# Nanobody mutations at an acidic site on a MazG domain protein

A tyrosine set among glutamates marks this largely helical site on a bacterial NTP pyrophosphohydrolase MazG putative catalytic core domain-containing protein. The binder is a 124-residue nanobody (VHH). All structures and changes in binding come from computation, not measurement.

Target sequence: MKKFDSNYKLLEDMYRDGYFPNFLVDKVKNLVQEVITLLETGERDLENIQRKFDEMTLAINDLEEEFEENDSELETAARESIGETVAYILEWFDIDIDVETAISEREW

Starting nanobody: QVQLVESGGGLVQAGGSLRLSCAASERTSDLKAVGWFRQAPGKEREFVAAIWLFAGATDYADSVKGRFTISRDNNKNTISLQMNSLKPEDTAVYYCAAQDEWSRLKREENYAHWGQGTQVTVSS

In silico complex, binder last:
Amino acid sequence: MKKFDSNYKLLEDMYRDGYFPNFLVDKVKNLVQEVITLLETGERDLENIQRKFDEMTLAINDLEEEFEENDSELETAARESIGETVAYILEWFDIDIDVETAISEREW
Amino acid sequence: QVQLVESGGGLVQAGGSLRLSCAASERTSDLKAVGWFRQAPGKEREFVAAIWLFAGATDYADSVKGRFTISRDNNKNTISLQMNSLKPEDTAVYYCAAQDEWSRLKREENYAHWGQGTQVTVSS
Repeated sequence: MKKFDSNYKLLEDMYRDGYFPNFLVDKVKNLVQEVITLLETGERDLENIQRKFDEMTLAINDLEEEFEENDSELETAARESIGETVAYILEWFDIDIDVETAISEREW
Repeated sequence: QVQLVESGGGLVQAGGSLRLSCAASERTSDLKAVGWFRQAPGKEREFVAAIWLFAGATDYADSVKGRFTISRDNNKNTISLQMNSLKPEDTAVYYCAAQDEWSRLKREENYAHWGQGTQVTVSS
């Protein structure tokens, strides 16, 4: 079983940007971590992996209202941060899914 | 259209250093990553290093880890490859390339834009 890079800080740029409340970034990070946790178990079936990404992405969609209630928004910088994080995860675990496919359910 | 221009190549003694630069045209806002590839005579082009352009995470081929460093100059629209402890087997034409979409960094077919290459020769 391969473990994720312990030196990679998930969503660091969102945490450093005062536009995004930290407690909401924590929720996004926890959702991303669930995909990482699945991959660390050795899961490599692309359909199962895609389903897990869909669960993550749909849950992030549901956070949009909470961001807006806290004078924030899942916008271009958030999209870039989440997208690059997903790209890194896919590269690290050598998963043959395009990033745009992995997060295709996104509304952000 | 994105145009990439490499510079900094040349002749260097084994154990020496070179710094390659990749300058991108003014149309860089849609790029997701920049990578360096190299091709020695008679060999297939191989991945060297890449950097994600938003957050700056990097990846390296095993053969260059610890010797090469890819970096972005935030005050300039350039990506640099610092090559230290050079060996004769590092001799190749080095290409800068860029991705329009997030994709696998080590696969050359995922790069839409390519420079013309710069020669690096490491003498023994």

Numbering is sequential along each chain and follows no antibody scheme. The starting nanobody serves as the initial lead.

## 1. Variant A57G, S103L

Following A57G and S103L, predicted binding is greatly enhanced. The starting nanobody cannot be placed reliably on the target, so its contacts are unknown. Gly57 in CDR2 now grazes target Tyr8, Glu84 and Tyr88, while Leu103 in CDR3 just reaches target Asp98. Losing a methyl group may let CDR2 settle beside the tyrosines, but neither mutation can be credited alone. The variant becomes the current lead.

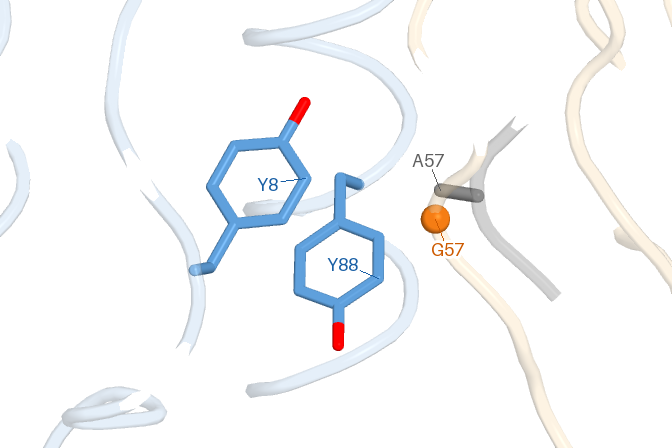
A57G beside target Tyr8 and Tyr88, with the old side chain in gray, the new in orange and target residues in blue. These views use one predicted model apiece and draw its polar contacts as dashes; the text goes by what most predictions agree on, which may be fewer bonds.

## 2. Variant W52Y

The W52Y variant is computed to be detrimental. In CDR2, tyrosine rests against target Glu84 and Ala87, as tryptophan does, and binder Asp59 gains contact with target Glu91. These contacts do not explain the loss, although the hydroxyl may be costly to bury here. The current lead keeps Trp52.

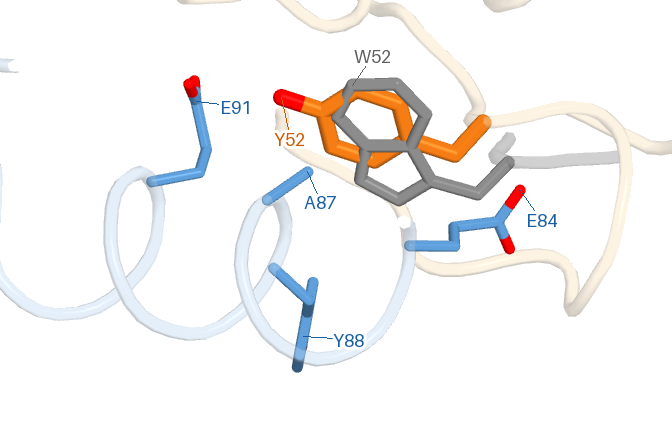
W52Y with target Glu84, Ala87, Tyr88 and Glu91.

## 3. Variant F54G

With F54G, the binder's modelled hold on the target is tighter. Phe54 in CDR2 lies against target Asp13, Ala77, Glu80 and Ser81. Glycine gives up this packing but keeps the backbone hydrogen bond to target Glu84. The ring may cost more by shielding acidic groups from water than it returns in packing, or glycine may relax the loop. Gly54 is carried forward.

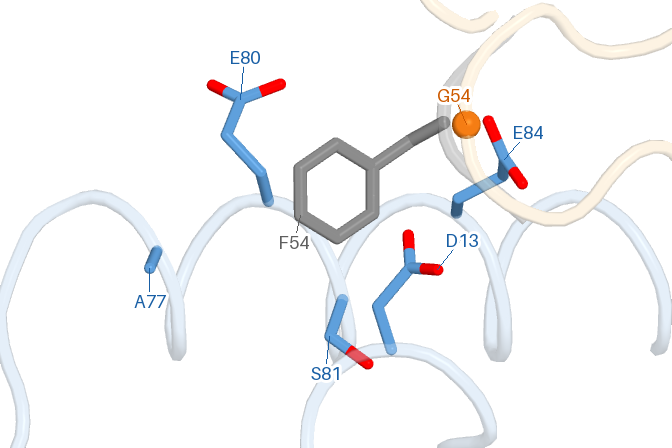
F54G with target Asp13, Ala77, Glu80, Ser81 and Glu84.

## 4. Variant A33G

Following A33G, predicted binding is sharply reduced. Neither residue at this CDR1 position makes a lasting contact with the target. Elsewhere, target Glu91 gains packing from binder Asp59 and a backbone hydrogen bond from binder Lys106, which leaves the loss unexplained. An indirect effect on loop shape is possible. The current lead is unchanged.

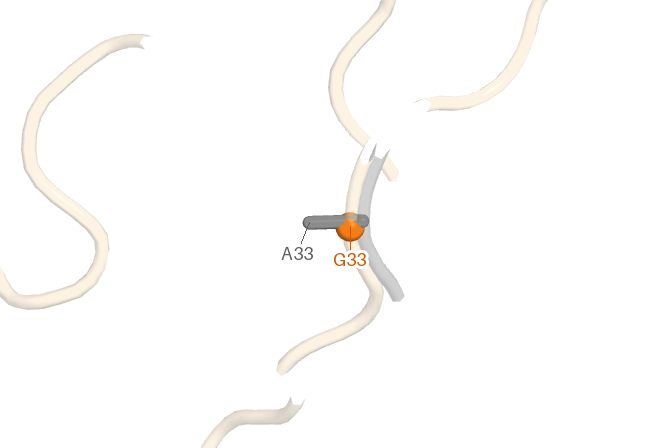
A33G, with no target residue near enough to draw.

## 5. Variant W52M, G57I

With W52M and G57I, the expected hold is much looser. In the current lead, Trp52 sits against target Glu84 and Ala87, and Gly57 skims target Tyr8 and Tyr88. The variant has no dependable bound arrangement. Exchanging a flat ring for a flexible chain could be responsible, as could crowding the tyrosines with branched isoleucine. Neither mutation is kept.

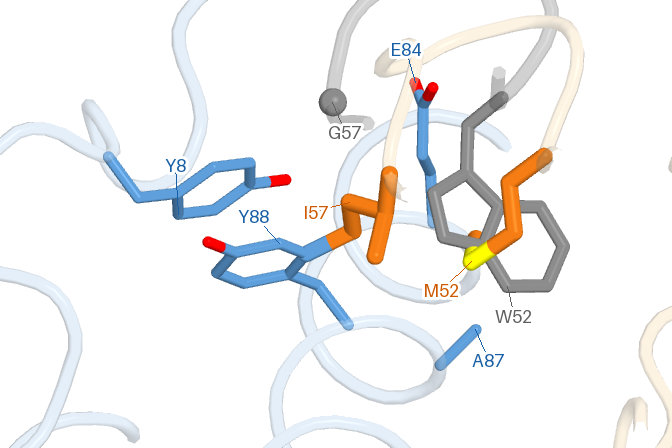
W52M and G57I with target Tyr8, Glu84, Ala87 and Tyr88.

## 6. Variant W52F, G54F

For W52F with G54F, the computed verdict is detrimental. Phe52 retains tryptophan's contacts with target Glu84 and Ala87 and adds Tyr88. Phe54 keeps the backbone hydrogen bond to target Glu84 and lays its ring against Asp13, Glu80, Ser81 and Glu84. Binder Gly56 also gains a backbone hydrogen bond to target Glu84, and binder Asp59 meets target Glu91.

Extra contacts thus need not improve a design. Variant 3 suggests that the restored ring at position 54 is the liability. The pair is set aside.

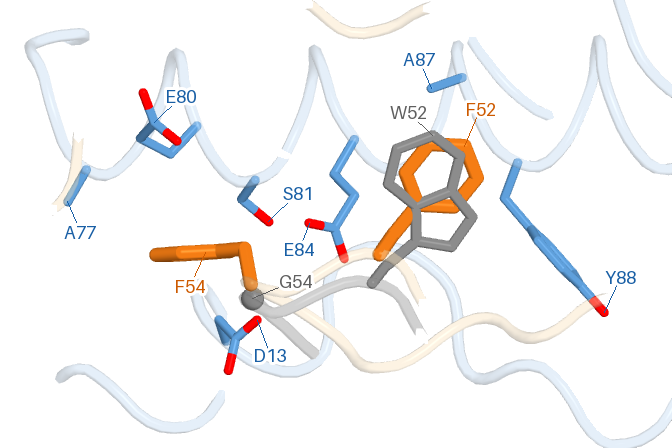
W52F and G54F with target residues including Asp13, Glu80, Glu84, Ala87 and Tyr88.

## 7. Variant G57S

Following G57S, predicted binding is greatly reduced. Where glycine only brushes target Tyr8 and Tyr88, serine presses on Tyr88, and binder Leu103 comes to rest on target Asp98. There may be too little room for even a small side chain, or the loop may need backbone angles that favor glycine. The current lead retains Gly57.

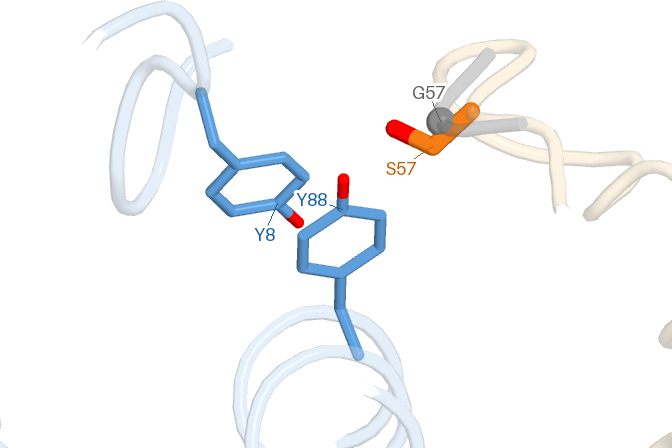
G57S beside target Tyr8 and Tyr88.

## 8. Variant W52F

Assessed alone, W52F is predicted to be beneficial. Phenylalanine preserves tryptophan's packing against target Glu84 and Ala87 and also reaches Tyr88. Binder Ala55 now meets target Tyr8, and binder Asp59 meets target Glu91. A compact ring with no polar group appears to fit this helix face better than tryptophan or tyrosine. The result also points to G54F as the source of the loss in variant 6. Phe52 enters the current lead.

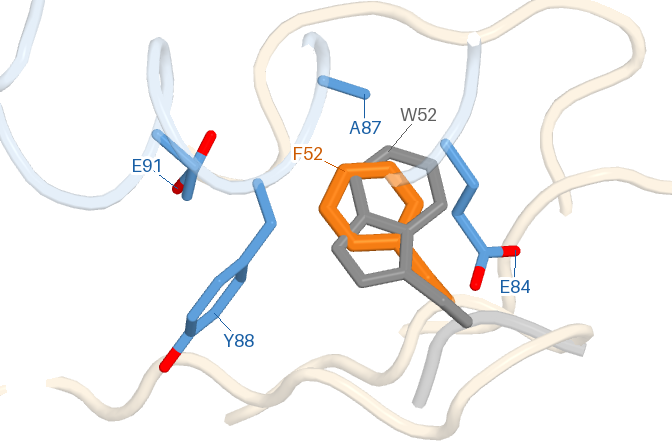
W52F with target Glu84, Ala87, Tyr88 and Glu91.

## 9. Variant D59E

D59E loosens the binder's modelled hold. Asp59 in CDR2 lies against target Glu91 despite their shared negative charge. Glutamate, one methylene longer, stays near that charge but loses the packing, so it probably keeps the repulsion without the compensation. Asp59 remains.

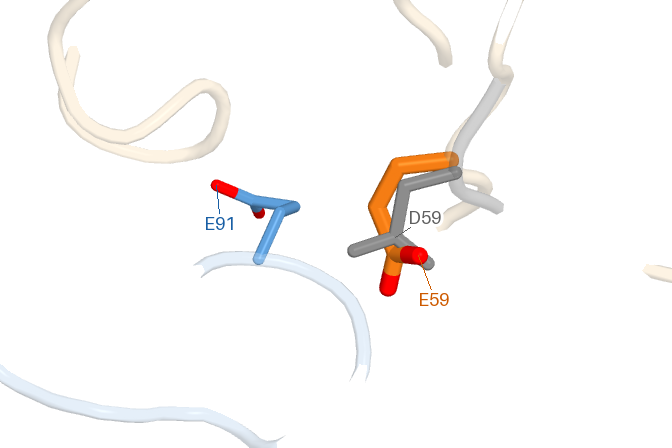
D59E beside target Glu91.

## 10. Variant D100E, A112D

Following D100E and A112D, predicted binding is essentially unaltered. Neither CDR3 position engages the target consistently, before or after mutation. The longer acid and the added charge presumably lie too far from the interface to matter much. The current lead stands.

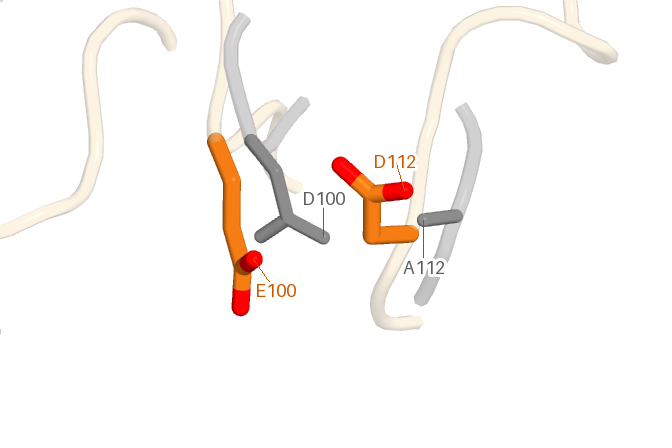
D100E and A112D, with no target residue near enough to draw.

## 11. Variant R104H, L105D

The variant carrying R104H and L105D is computed to be strongly detrimental. In the current lead's CDR3, Arg104 packs and forms salt bridges with target Glu91 and Asp94, and hydrogen-bonds to the backbone of target Ile95. Leu105 rests on target Glu91 and bonds to it through its own backbone.

The variant binds in a different orientation in the model. His104 makes a backbone hydrogen bond to target Asp17, lies against Tyr19 and Glu75, and hydrogen-bonds to Glu75. Binder Asp105 sits close to the like charge of that same glutamate. Removing a positive charge while adding a negative one plausibly spoils the match to the original acidic patch, though the two effects cannot be separated. Both mutations are dropped.

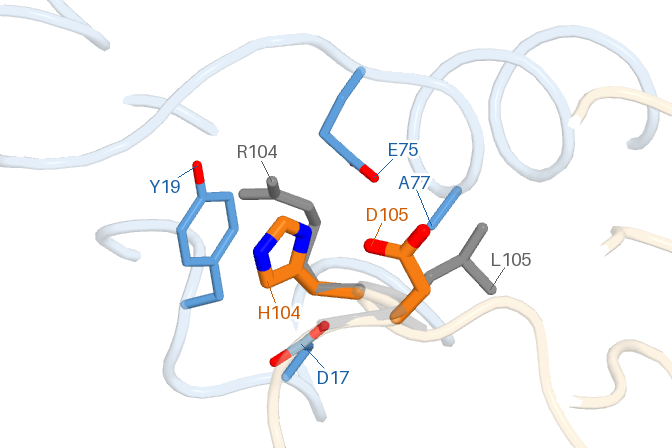
R104H and L105D, with the old binder overlaid on the new pose near target Asp17, Tyr19, Glu75 and Ala77.

## 12. Variant D100E

With D100E alone, the expected hold is neither appreciably tighter nor looser. The charge is conserved and neither side chain has a persistent partner on the target, consistent with variant 10. This variant does not replace the current lead.

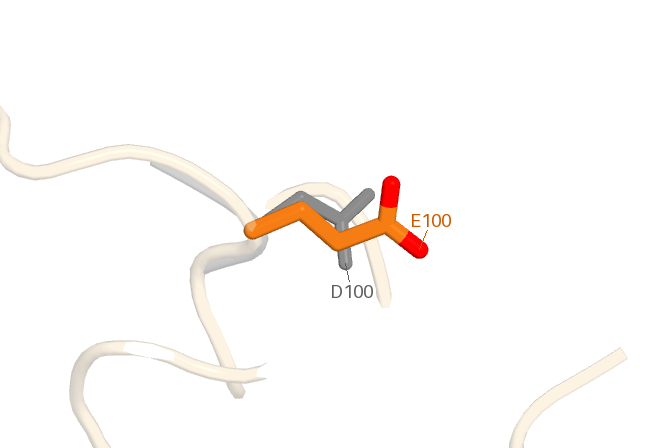
D100E, with no target residue close enough to appear.

## 13. Variant A33G, D100E

Following A33G and D100E together, predicted binding is enhanced. Neither position makes steady contact with the target in either form, but CDR3 contacts shift. Binder Trp102 trades packing against target Glu80, Ala87 and Val99 for hydrogen bonds to the side chain and backbone of Glu80. Binder Lys106 gains a backbone hydrogen bond to target Glu91, though it also does so in the unfavorable variant 4.

D100E alone is neutral, and A33G is strongly detrimental in a lead carrying Trp52 and Asp100. The effect of Gly33 therefore seems to depend on Glu100, Phe52 or both, perhaps through the way the loops settle together. Both mutations join the current lead.

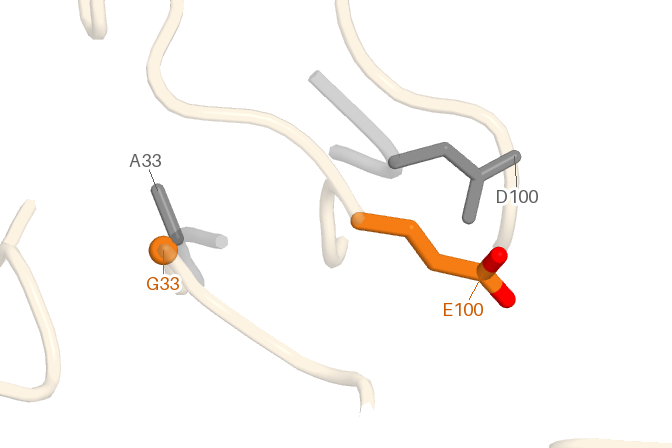
A33G and D100E, with no target residue near enough to draw.

## 14. Variant L53E, G57V

For L53E with G57V, the predicted verdict is strongly detrimental. In the current lead's CDR2, Leu53 lightly touches target Glu84, and Gly57 grazes target Tyr8 and Tyr88. The variant cannot be positioned with confidence. Glu53 could be repelled by target Glu84, and valine could crowd the tyrosines, but their shares in the loss are unknown. Neither is retained.

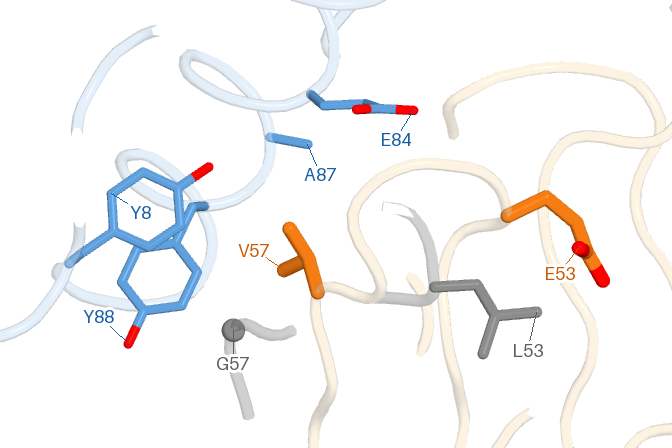
L53E and G57V with target Tyr8, Glu84, Ala87 and Tyr88.

## 15. Variant G57S

Made in the updated lead, G57S leaves the modelled hold much looser. Serine packs against target Tyr8 and Tyr88, which glycine merely skims. Meanwhile binder Phe52 loses contact with target Glu84, and binder Ala55 with target Tyr8. The side chain may act as a wedge that displaces its CDR2 neighbors, in keeping with variant 7. Gly57 stays.

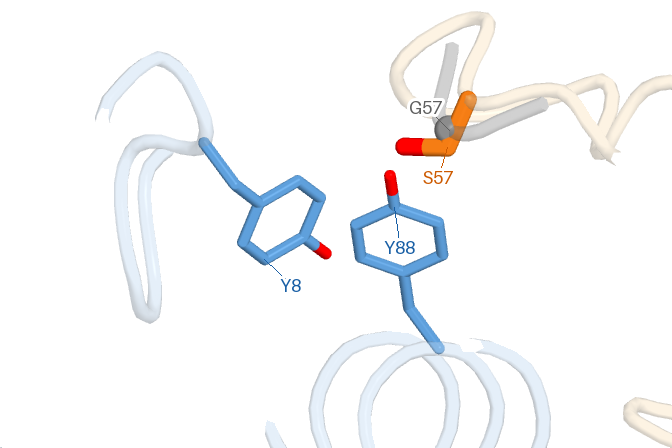
G57S with target Tyr8 and Tyr88.

## 16. Variant F52I, G54I

Following F52I and G54I, predicted binding is sharply reduced. Ile52 still meets target Ala87 and Tyr88 but loses Glu84. Ile54 rests on that glutamate, as binder Ala55 now does, but lacks glycine's backbone hydrogen bond to it. In CDR3, Trp102 exchanges its hydrogen bonds to target Glu80 for packing against Glu80 and Ala87, and binder Arg104 loses contact with target Leu90. The branched side chains may shift the wider interface, although neither is tested alone. The current lead is unchanged.

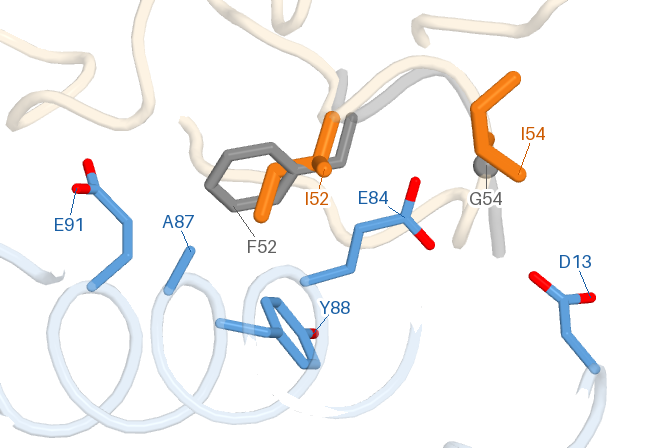
F52I and G54I with target Asp13, Glu84, Ala87, Tyr88 and Glu91.

## The final design and what the target favors

Variant 13 is the best design overall, carrying A33G, W52F, F54G, A57G, D100E and S103L. Its predicted binding is far better than that of the start, and its interface is modelled with confidence.

Final nanobody: QVQLVESGGGLVQAGGSLRLSCAASERTSDLKGVGWFRQAPGKEREFVAAIFLGAGGTDYADSVKGRFTISRDNNKNTISLQMNSLKPEDTAVYYCAAQEEWLRLKREENYAHWGQGTQVTVSS

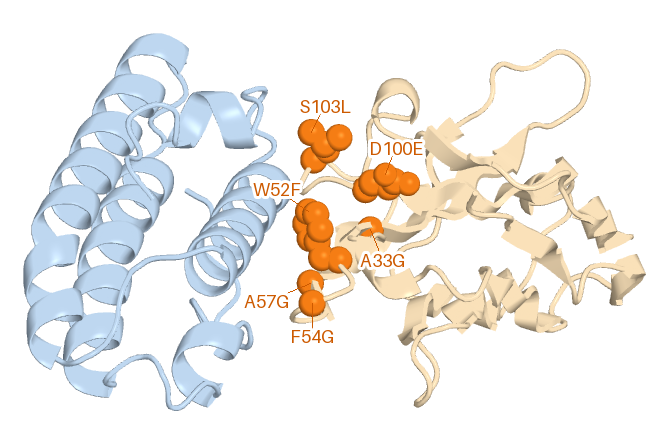
The final complex, with the target in pale blue, the binder in pale orange and side chains that differ from the start as orange spheres.

The predictions favor a binder that meets this acidic surface with positive charges and hydrogen bond donors. Binder Arg104 forms salt bridges with target Glu91 and Asp94, while binder Lys32 and Arg107 pair with target Glu80 and Asp96, respectively. Binder Trp102 hydrogen-bonds to target Glu80 and lies over Gly83 and Glu84. The binder's backbone engages target Glu84 through Gly54 and Ala55, and target Glu91 through Leu105 and Lys106. The roles of Lys32, Ala55, Trp102, Lys106 and Arg107 rest on the modelled structure alone, since no variant mutates them.

In CDR2, the predictions prefer phenylalanine at position 52, against target Glu84, Ala87 and Tyr88, with glycine at 54 and 57 and aspartate over glutamate at 59. Away from the interface, Gly33 is favored only in the design that also has Phe52 and Glu100. The predictions argue against bulk at binder position 54, even a small side chain at 57, and changes that remove positive charge and add acid opposite target Glu91 and Asp94.